# Exploring a nanobody interface with an archaeal zinc ribbon protein

The target is a zinc ribbon domain-containing protein from Archaea.

Target sequence: MAKANKKIKYEVLNIMAAIELKQEMDLKHISEVIKGAEYKPESFEGLIYRPPWSYAVVVLRKDGKAICTNVKSMEEVEKVFGGFIEELKRAGVLKERKTCPSCGAILEEEDLVCLECGYVFPPPK

Starting nanobody, numbered sequentially rather than by an antibody scheme: DVQLVESGGGLVQPGGSLRLSCAASGRTISTLDMGWFRQAPGKAREFVVAILSNGFTLDAVSLEGRFTISRDNAKNTVYLQINSLRPEDTAVYYCASMNLGRITNYDLESHADYWGQGTLVTVSS

Predicted complex (target, then binder):
Amino acid sequence: MAKANKKIKYEVLNIMAAIELKQEMDLKHISEVIKGAEYKPESFEGLIYRPPWSYAVVVLRKDGKAICTNVKSMEEVEKVFGGFIEELKRAGVLKERKTCPSCGAILEEEDLVCLECGYVFPPPK
Amino acid sequence: DVQLVESGGGLVQPGGSLRLSCAASGRTISTLDMGWFRQAPGKAREFVVAILSNGFTLDAVSLEGRFTISRDNAKNTVYLQINSLRPEDTAVYYCASMNLGRITNYDLESHADYWGQGTLVTVSS
């Protein structure tokens, strides 16, 4: 492990990180089924989720892009996003999906062939 | 501190397009969250769109995707592209620097730190 210069002390004040869920999200429905989620569309198009075990805030857009903020370590970022994804899966509001690069059809992640155009995905690595 | 100067306002016809500029000085916008607000005569100032330093955007629900924020870090300038202009878009448009690293509620105006003086957009009826 490389050693940092001992003369420099610092404090991480905030980390912002982003993920993409790669599917459309029904923000209103999510707010009804996920504890800690709030959706007030009269202000802006974003769902605010606050995990009960952290001061973090997650903002989720309907296109599946999300950020988390008010986080002070990368370990916490991973736990916040991982926990959020787990809650979405448990509530049945998140499916793993992918887009056919040939025709743009929306497919399930495990599909090997696009049923719309016949494109064959390369095998997973 | 940051100084923000809006420009590009004027009289436009319905259905037209307009690009507003917000030139920043004193700080580089690449590390700032930036937003656009507007205030129609006799109405409260309302949120239009924001872009976070990482490129994540937030849009007001009622604007139907007609407003697009972008930035040019080399020119230290934020833009608002307004398409399909309607008479109800007549307003003074304000650029603001924001602190969205800790989104605490849906009142995005409360997250703004510094404001420009505004630029007037008038859409003929």

Every structure and binding effect described here is computed, and none has been measured.

## 1. L108->Q

What happens when a leucine in the binder's CDR3 loop becomes glutamine? Predicted binding is reduced. L108 rests against target F44, whereas the variant cannot be placed on the target with confidence. A polar amide is probably a poorer partner for that aromatic ring. The starting design remains the template, the best design so far and the basis for the next mutation.

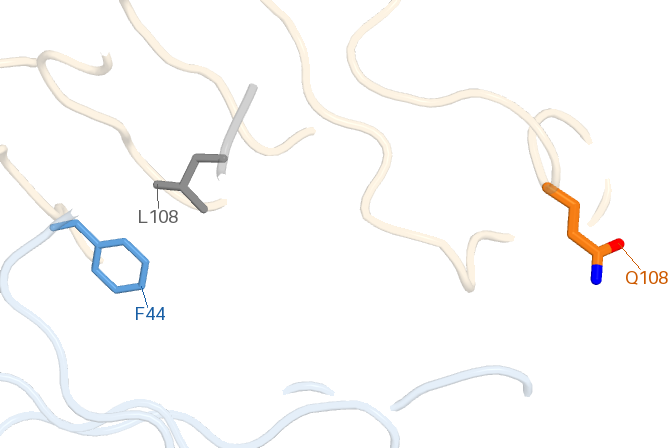
L108->Q near target F44, with the variant laid onto the template's pose, the old side chain in gray, the new one in orange and the target in blue. The close-ups each come from a single predicted structure, whose polar contacts are dashed; the text counts only contacts that most of the models share.

## 2. L58->Y

How does tyrosine fare in place of this CDR2 leucine? The variant is less likely to bind, by the model. Binder L58 also leans on target F44, and with tyrosine no reliable arrangement of the complex emerges. The larger, more rigid side chain may not fit the space that leucine occupies. The template keeps L58.

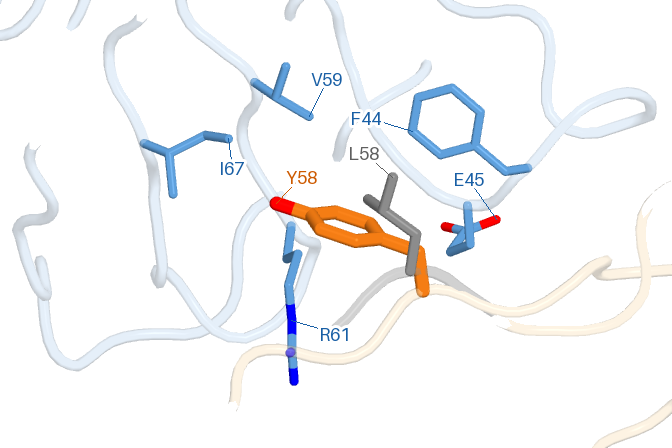
L58->Y among target F44, E45, V59, R61 and I67.

## 3. F56->M

Can methionine stand in for phenylalanine in CDR2? Predicted affinity is lower. Binder F56 lies across the target's strands, touching V59, R61, K65, A66 and I67, while the variant's placement is uncertain. Methionine is also hydrophobic, but its flexible chain may cover this patch less well than a flat ring. F56 stays.

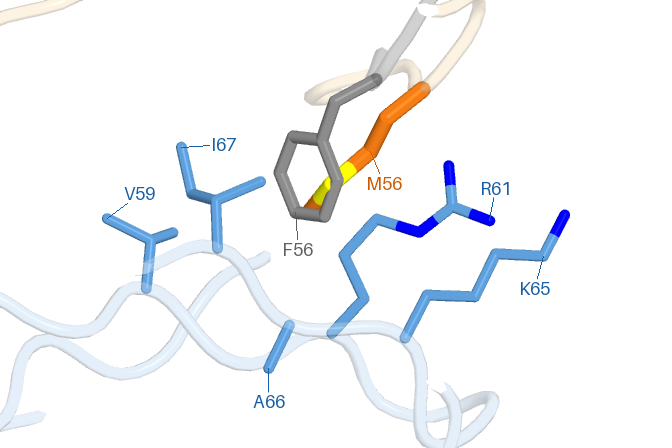
F56->M with target V59, R61, K65, A66 and I67.

## 4. I103->V

What does removing one carbon from this CDR3 side chain do? The mutation is expected to reduce affinity. Binder I103 only grazes target I48, V57, V59 and T69, yet the valine variant has no dependable bound structure. Such light contacts do not readily explain the result, though side-chain reach may matter. The template is unchanged.

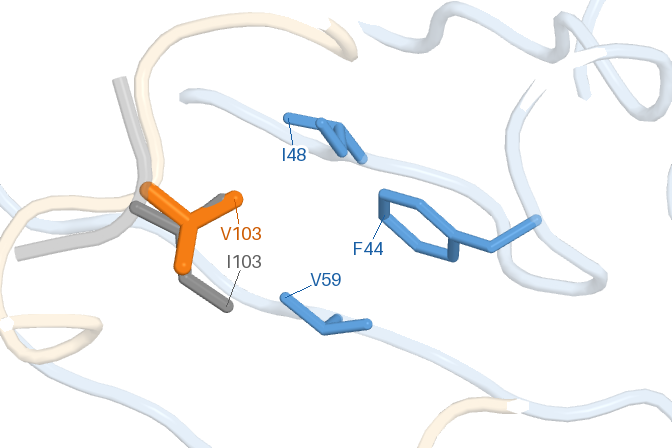
I103->V beside target F44, I48 and V59.

## 5. F56->A

What if the CDR2 phenylalanine is trimmed to alanine? Predicted binding is reduced, and the model cannot settle on how the variant sits. A lone methyl group presumably cannot span the surface that F56 covers, from target V59 and R61 across to I67. The mutation is set aside.

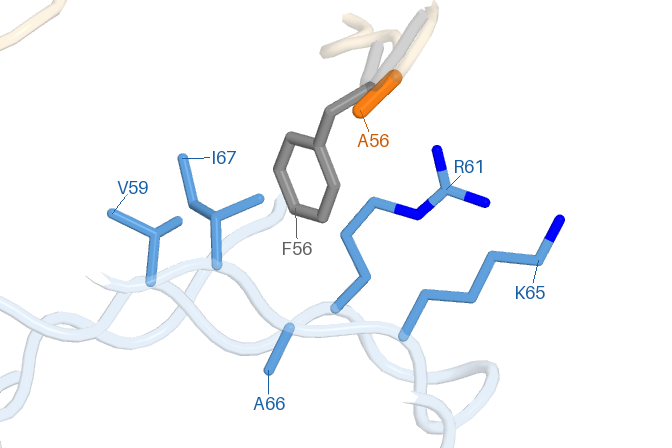
F56->A, laid onto the template's pose, with target V59, R61, K65, A66 and I67.

## 6. R102->L

How does exchanging a charged CDR3 residue for a hydrophobic one turn out? Predicted affinity is higher. Binder R102 touches target N70 and forms a hydrogen bond with it. Leucine gives up that bond but lies against both N14 and N70 of the target.

Polar residues can offer useful packing surfaces, and leucine may use these without the cost of immobilizing a long, charged side chain. L102 enters the template.

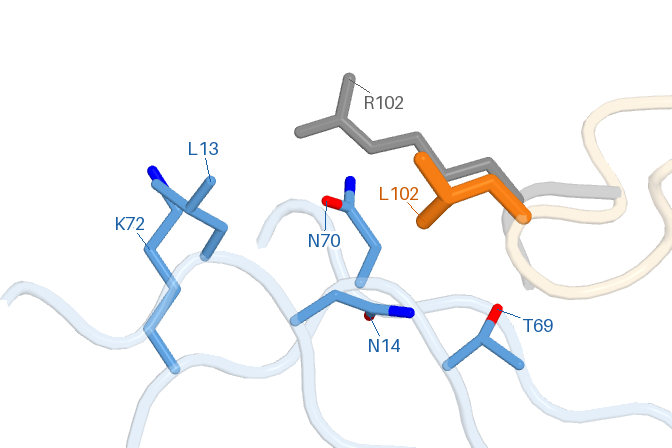
R102->L near target L13, N14, T69, N70 and K72.

## 7. G101->Q

What follows when the neighboring CDR3 glycine acquires a glutamine side chain? Predicted binding is improved. The backbone of G101 makes a hydrogen bond to target N14, while Q101 instead rests against target M16. Glutamine adds contact surface and restricts backbone flexibility, and either could contribute. The template now carries Q101 and L102.

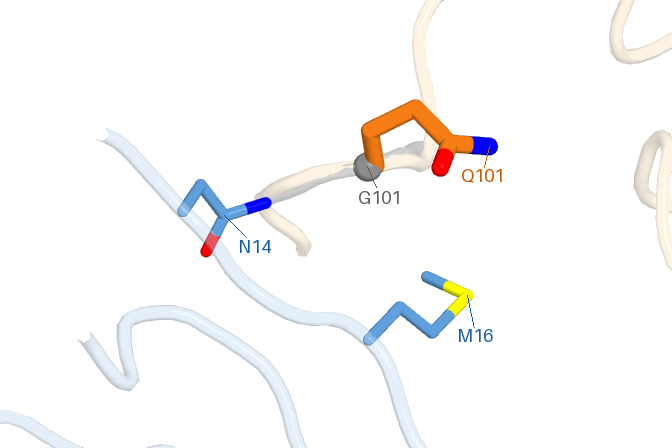
G101->Q beside target N14 and M16.

## 8. L108->F

Does an aromatic ring suit position 108 of CDR3? By the model, this variant is far less likely to bind. F108 touches target F44 just as leucine does, but nearby binder Y106 loses its contact with target Y39 and its hydrogen bonds to the backbone of K40 and G46.

The extra bulk seems to disturb the loop, showing how a mutation can preserve its own contact at a neighbor's expense. L108 is retained.

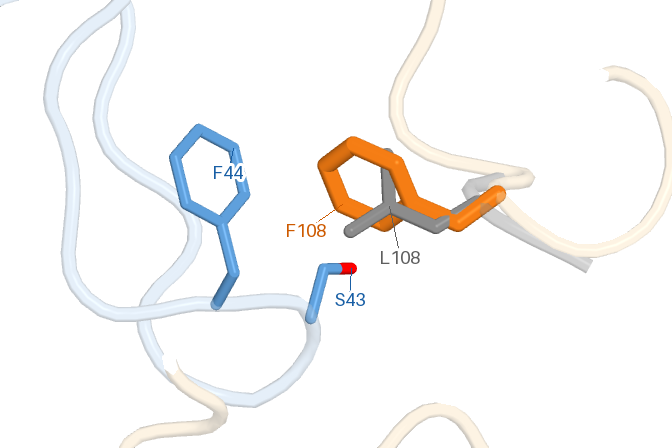
L108->F with target S43 and F44.

## 9. Y106->Q

What is the effect of turning this CDR3 tyrosine into glutamine? Predicted binding is essentially unchanged. Y106 hydrogen-bonds to the target backbone at E38, K40, G46 and I48, and nestles among E38, Y39, K40, S43, F44 and I48. Glutamine keeps only the bond to E38 and the packing with K40, F44 and I48. Binder L102 also loses touch with target N14.

The contacts alone do not explain why so much can go at no apparent cost. The template keeps Y106.

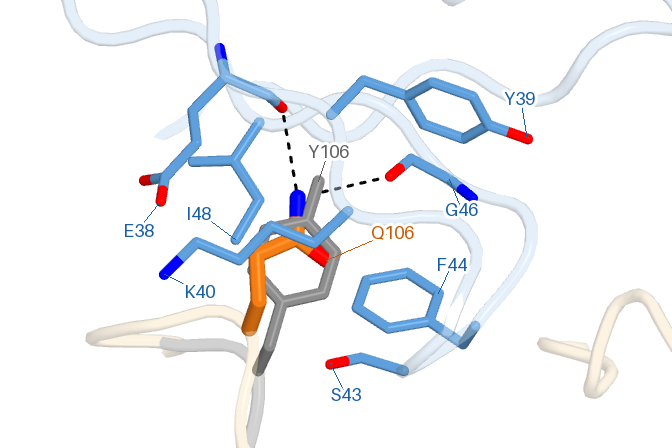
Y106->Q among target E38, Y39, K40, S43, F44, G46 and I48.

## 10. F56->I

Can a branched hydrophobic residue take over at position 56 of CDR2? Predicted affinity is much lower. The contacts of F56 with target V59, R61, K65, A66 and I67 give way to a complex too uncertain to interpret. Isoleucine branches close to the backbone and has no flat face, suggesting that shape matters here as well as hydrophobicity. F56 remains.

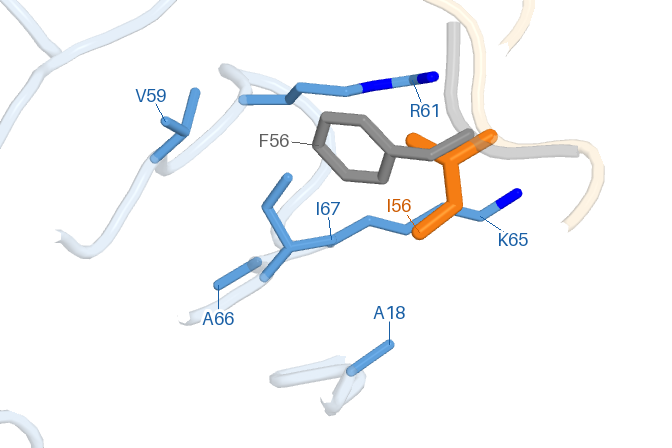
F56->I with target A18, V59, R61, K65, A66 and I67.

## 11. N54->F

How does the design respond when a CDR2 asparagine becomes phenylalanine? Predicted affinity stays about the same. Binder N54 just brushes target M16 and I67, whereas F54 packs against both, and binder Q101 gains a backbone hydrogen bond to target T69. A ring is a plausible match for these hydrophobic residues, but the added contacts bring no clear benefit. N54 stays in the template.

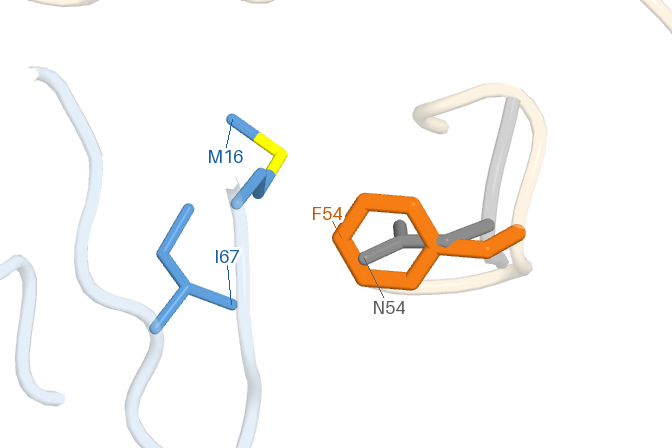
N54->F beside target M16 and I67.

## 12. F56->Y

What does adding a hydroxyl to the ring at CDR2 position 56 do? It is expected to reduce affinity sharply. Y56 still lies against target R61, K65, A66 and I67, but trades packing on V59 for hydrogen bonds to the target backbone at V59 and K65.

A hydroxyl must shed water to enter an interface, and the new bonds may not repay that cost. The mutation is not carried forward.

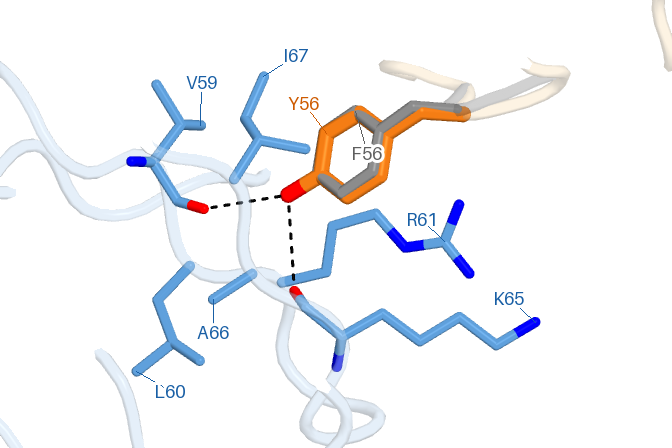
F56->Y with target V59, L60, R61, K65, A66 and I67.

## 13. I103->L

Does it matter where this CDR3 side chain branches? With leucine, predicted binding is improved. I103 lightly touches target V57, V59, I67 and T69 in the current template. The contacts of L103 are also faint, with target F44 replacing I67.

This small shift does not settle the cause. Leucine carries its branch farther from the backbone than isoleucine or valine, which may suit the available space. L103 joins the template.

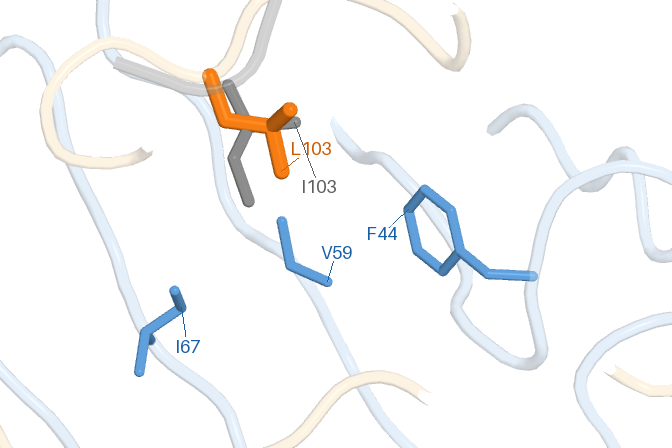
I103->L near target F44, V59 and I67.

## 14. L58->G

What happens if CDR2 position 58 has no side chain at all? Predicted binding is greatly reduced. Glycine has nothing to replace leucine's contact with target F44, and the variant finds no trustworthy placement. It may also loosen the backbone. Together with the tyrosine variant, this suggests a preference for a medium-sized hydrophobic residue, and L58 is kept.

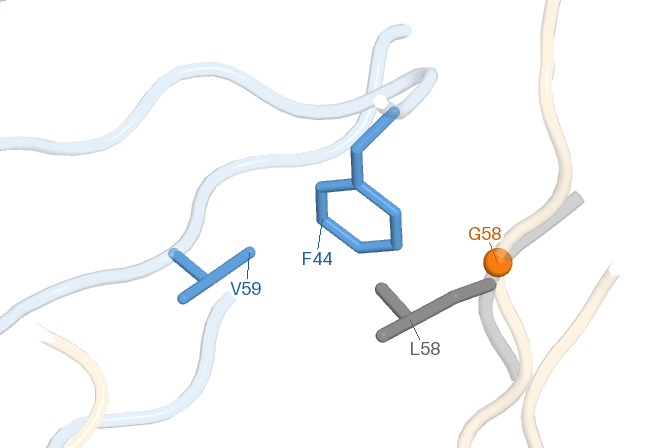
L58->G beside target F44 and V59.

## 15. Y106->F

How does the ring at CDR3 position 106 fare without its hydroxyl? The variant is more likely to bind, by the model. Tyrosine's hydrogen bonds to the target backbone disappear, but F106 keeps the packing with target E38, Y39, K40, S43, F44 and I48. Its own backbone bonds to target S43, and binder L103 gains contact with target I48.

Polar bonds here may scarcely pay for the water they displace. That could explain both why glutamine can forgo most of them and why a plain ring does better. The template takes F106.

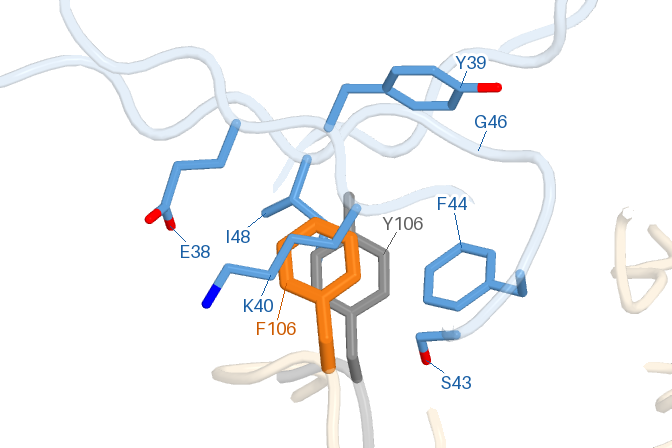
Y106->F among target E38, Y39, K40, S43, F44, G46 and I48.

## 16. L52->Y

What comes of placing tyrosine at position 52 of CDR2? This mutation is expected to enhance affinity. L52 hardly reaches target M16 and I67, while Y52 sits against both, perhaps filling a gap.

The wider interface shifts too. Binder V61, Q101 and T104 gain packing with target F44, T69 and R50, respectively, while binder F56, Q101 and L103 lose it with target V59, M16 and I48. The benefit may therefore extend beyond the ring's own contacts. Y52 is carried forward.

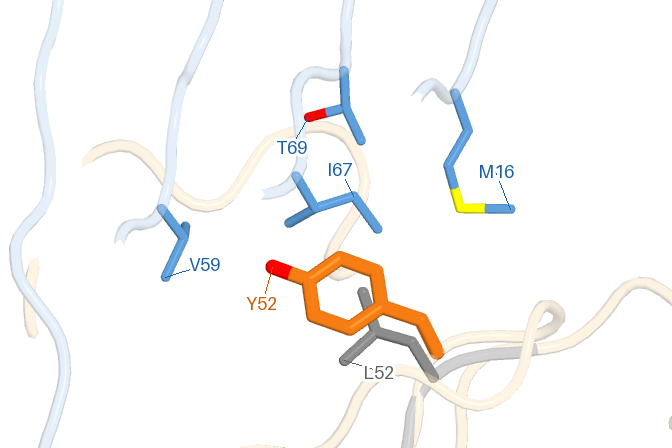
L52->Y with target M16, V59, I67 and T69.

## 17. F56->Y

With Y52 now in CDR2, how does tyrosine behave at position 56? Predicted affinity is lower. In this template F56 contacts target R61, K65, A66 and I67. Y56 keeps K65 and I67 and reaches target A18, but loses R61 and A66. In both settings, the hydroxyl appears to draw the ring away from some of its packing. The template retains F56.

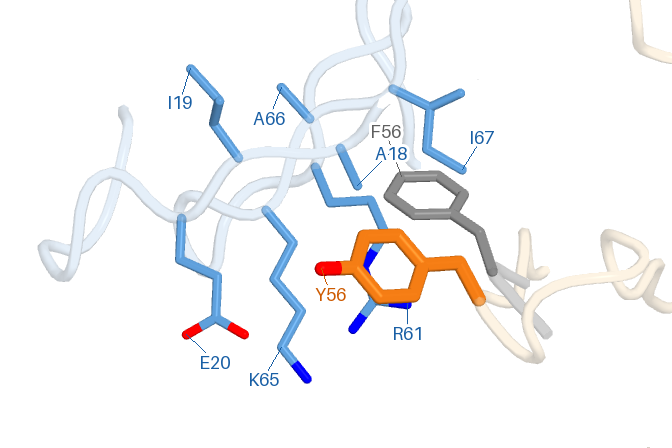
F56->Y near target A18, I19, E20, R61, K65, A66 and I67.

## 18. T104->F

What if a small, polar CDR3 residue becomes a large aromatic one? Predicted binding is about the same. Binder T104 rests on target R50, whereas F104 meets it through a backbone hydrogen bond. Binder L103 also gains a backbone bond to R50 and exchanges contact with target F44 for I48. The new ring finds no packing partner, and the other shifts may cancel out. T104 stays.

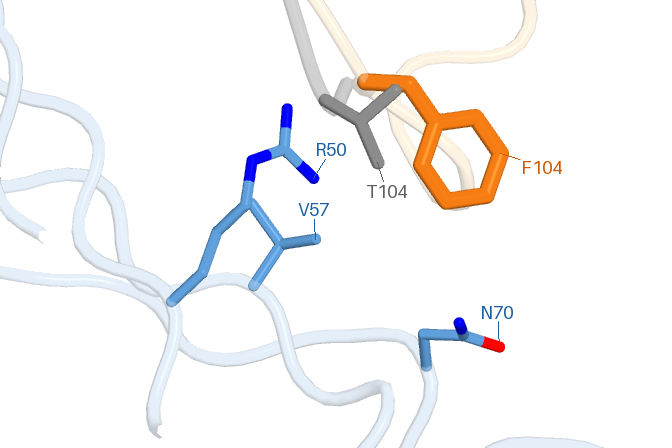
T104->F beside target R50, V57 and N70.

## The resulting design

The best design overall is variant 16, which combines L52->Y, G101->Q, R102->L, I103->L and Y106->F. Its predicted binding is greatly improved over the starting nanobody, and its interface is modelled with confidence.

Final sequence: DVQLVESGGGLVQPGGSLRLSCAASGRTISTLDMGWFRQAPGKAREFVVAIYSNGFTLDAVSLEGRFTISRDNAKNTVYLQINSLRPEDTAVYYCASMNLQLLTNFDLESHADYWGQGTLVTVSS

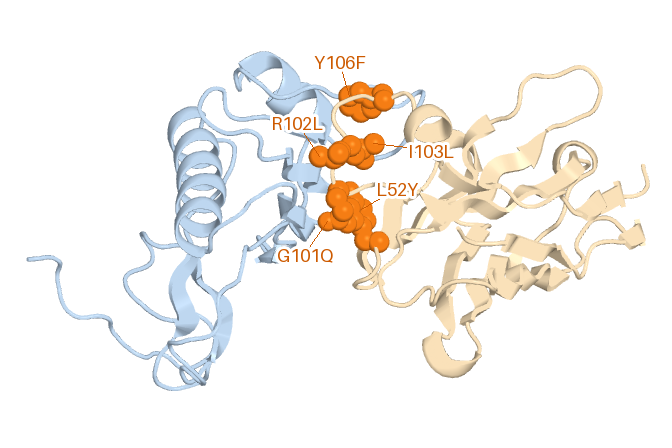
The whole final complex, with the target in pale blue, the binder in pale orange and the side chains that differ from the start as orange spheres.

## What this target wants from a binder

The predictions favor a snug hydrophobic cluster around target F44, formed by binder L58, L103, F106 and L108 together with framework residues F47 and V61. Leucine is the preferred residue among those tried at 58, 103 and 108. At 106, phenylalanine does best against the target loop that holds F44.

On the target's strands, they favor phenylalanine at binder position 56, covering target R61, K65, A66 and I67, and tyrosine at 52, reaching target I67 and nearby M16. In CDR3, glutamine at 101 and leucine at 102 suit the patch formed by target N14, T69 and N70. Hydrogen bonds from binder T57 to target R61, and between the backbones of binder D59 and target E45, appear in both the starting and final designs, though no variant tests them.

The predictions argue against methionine, alanine, isoleucine or tyrosine at binder position 56, glycine or tyrosine at 58, valine at 103, and glutamine or phenylalanine at 108. Extra rings at 54 and 104 offer no clear gain. Overall, they favor side chains of well-matched shape over added bulk or hydrogen bonds for their own sake.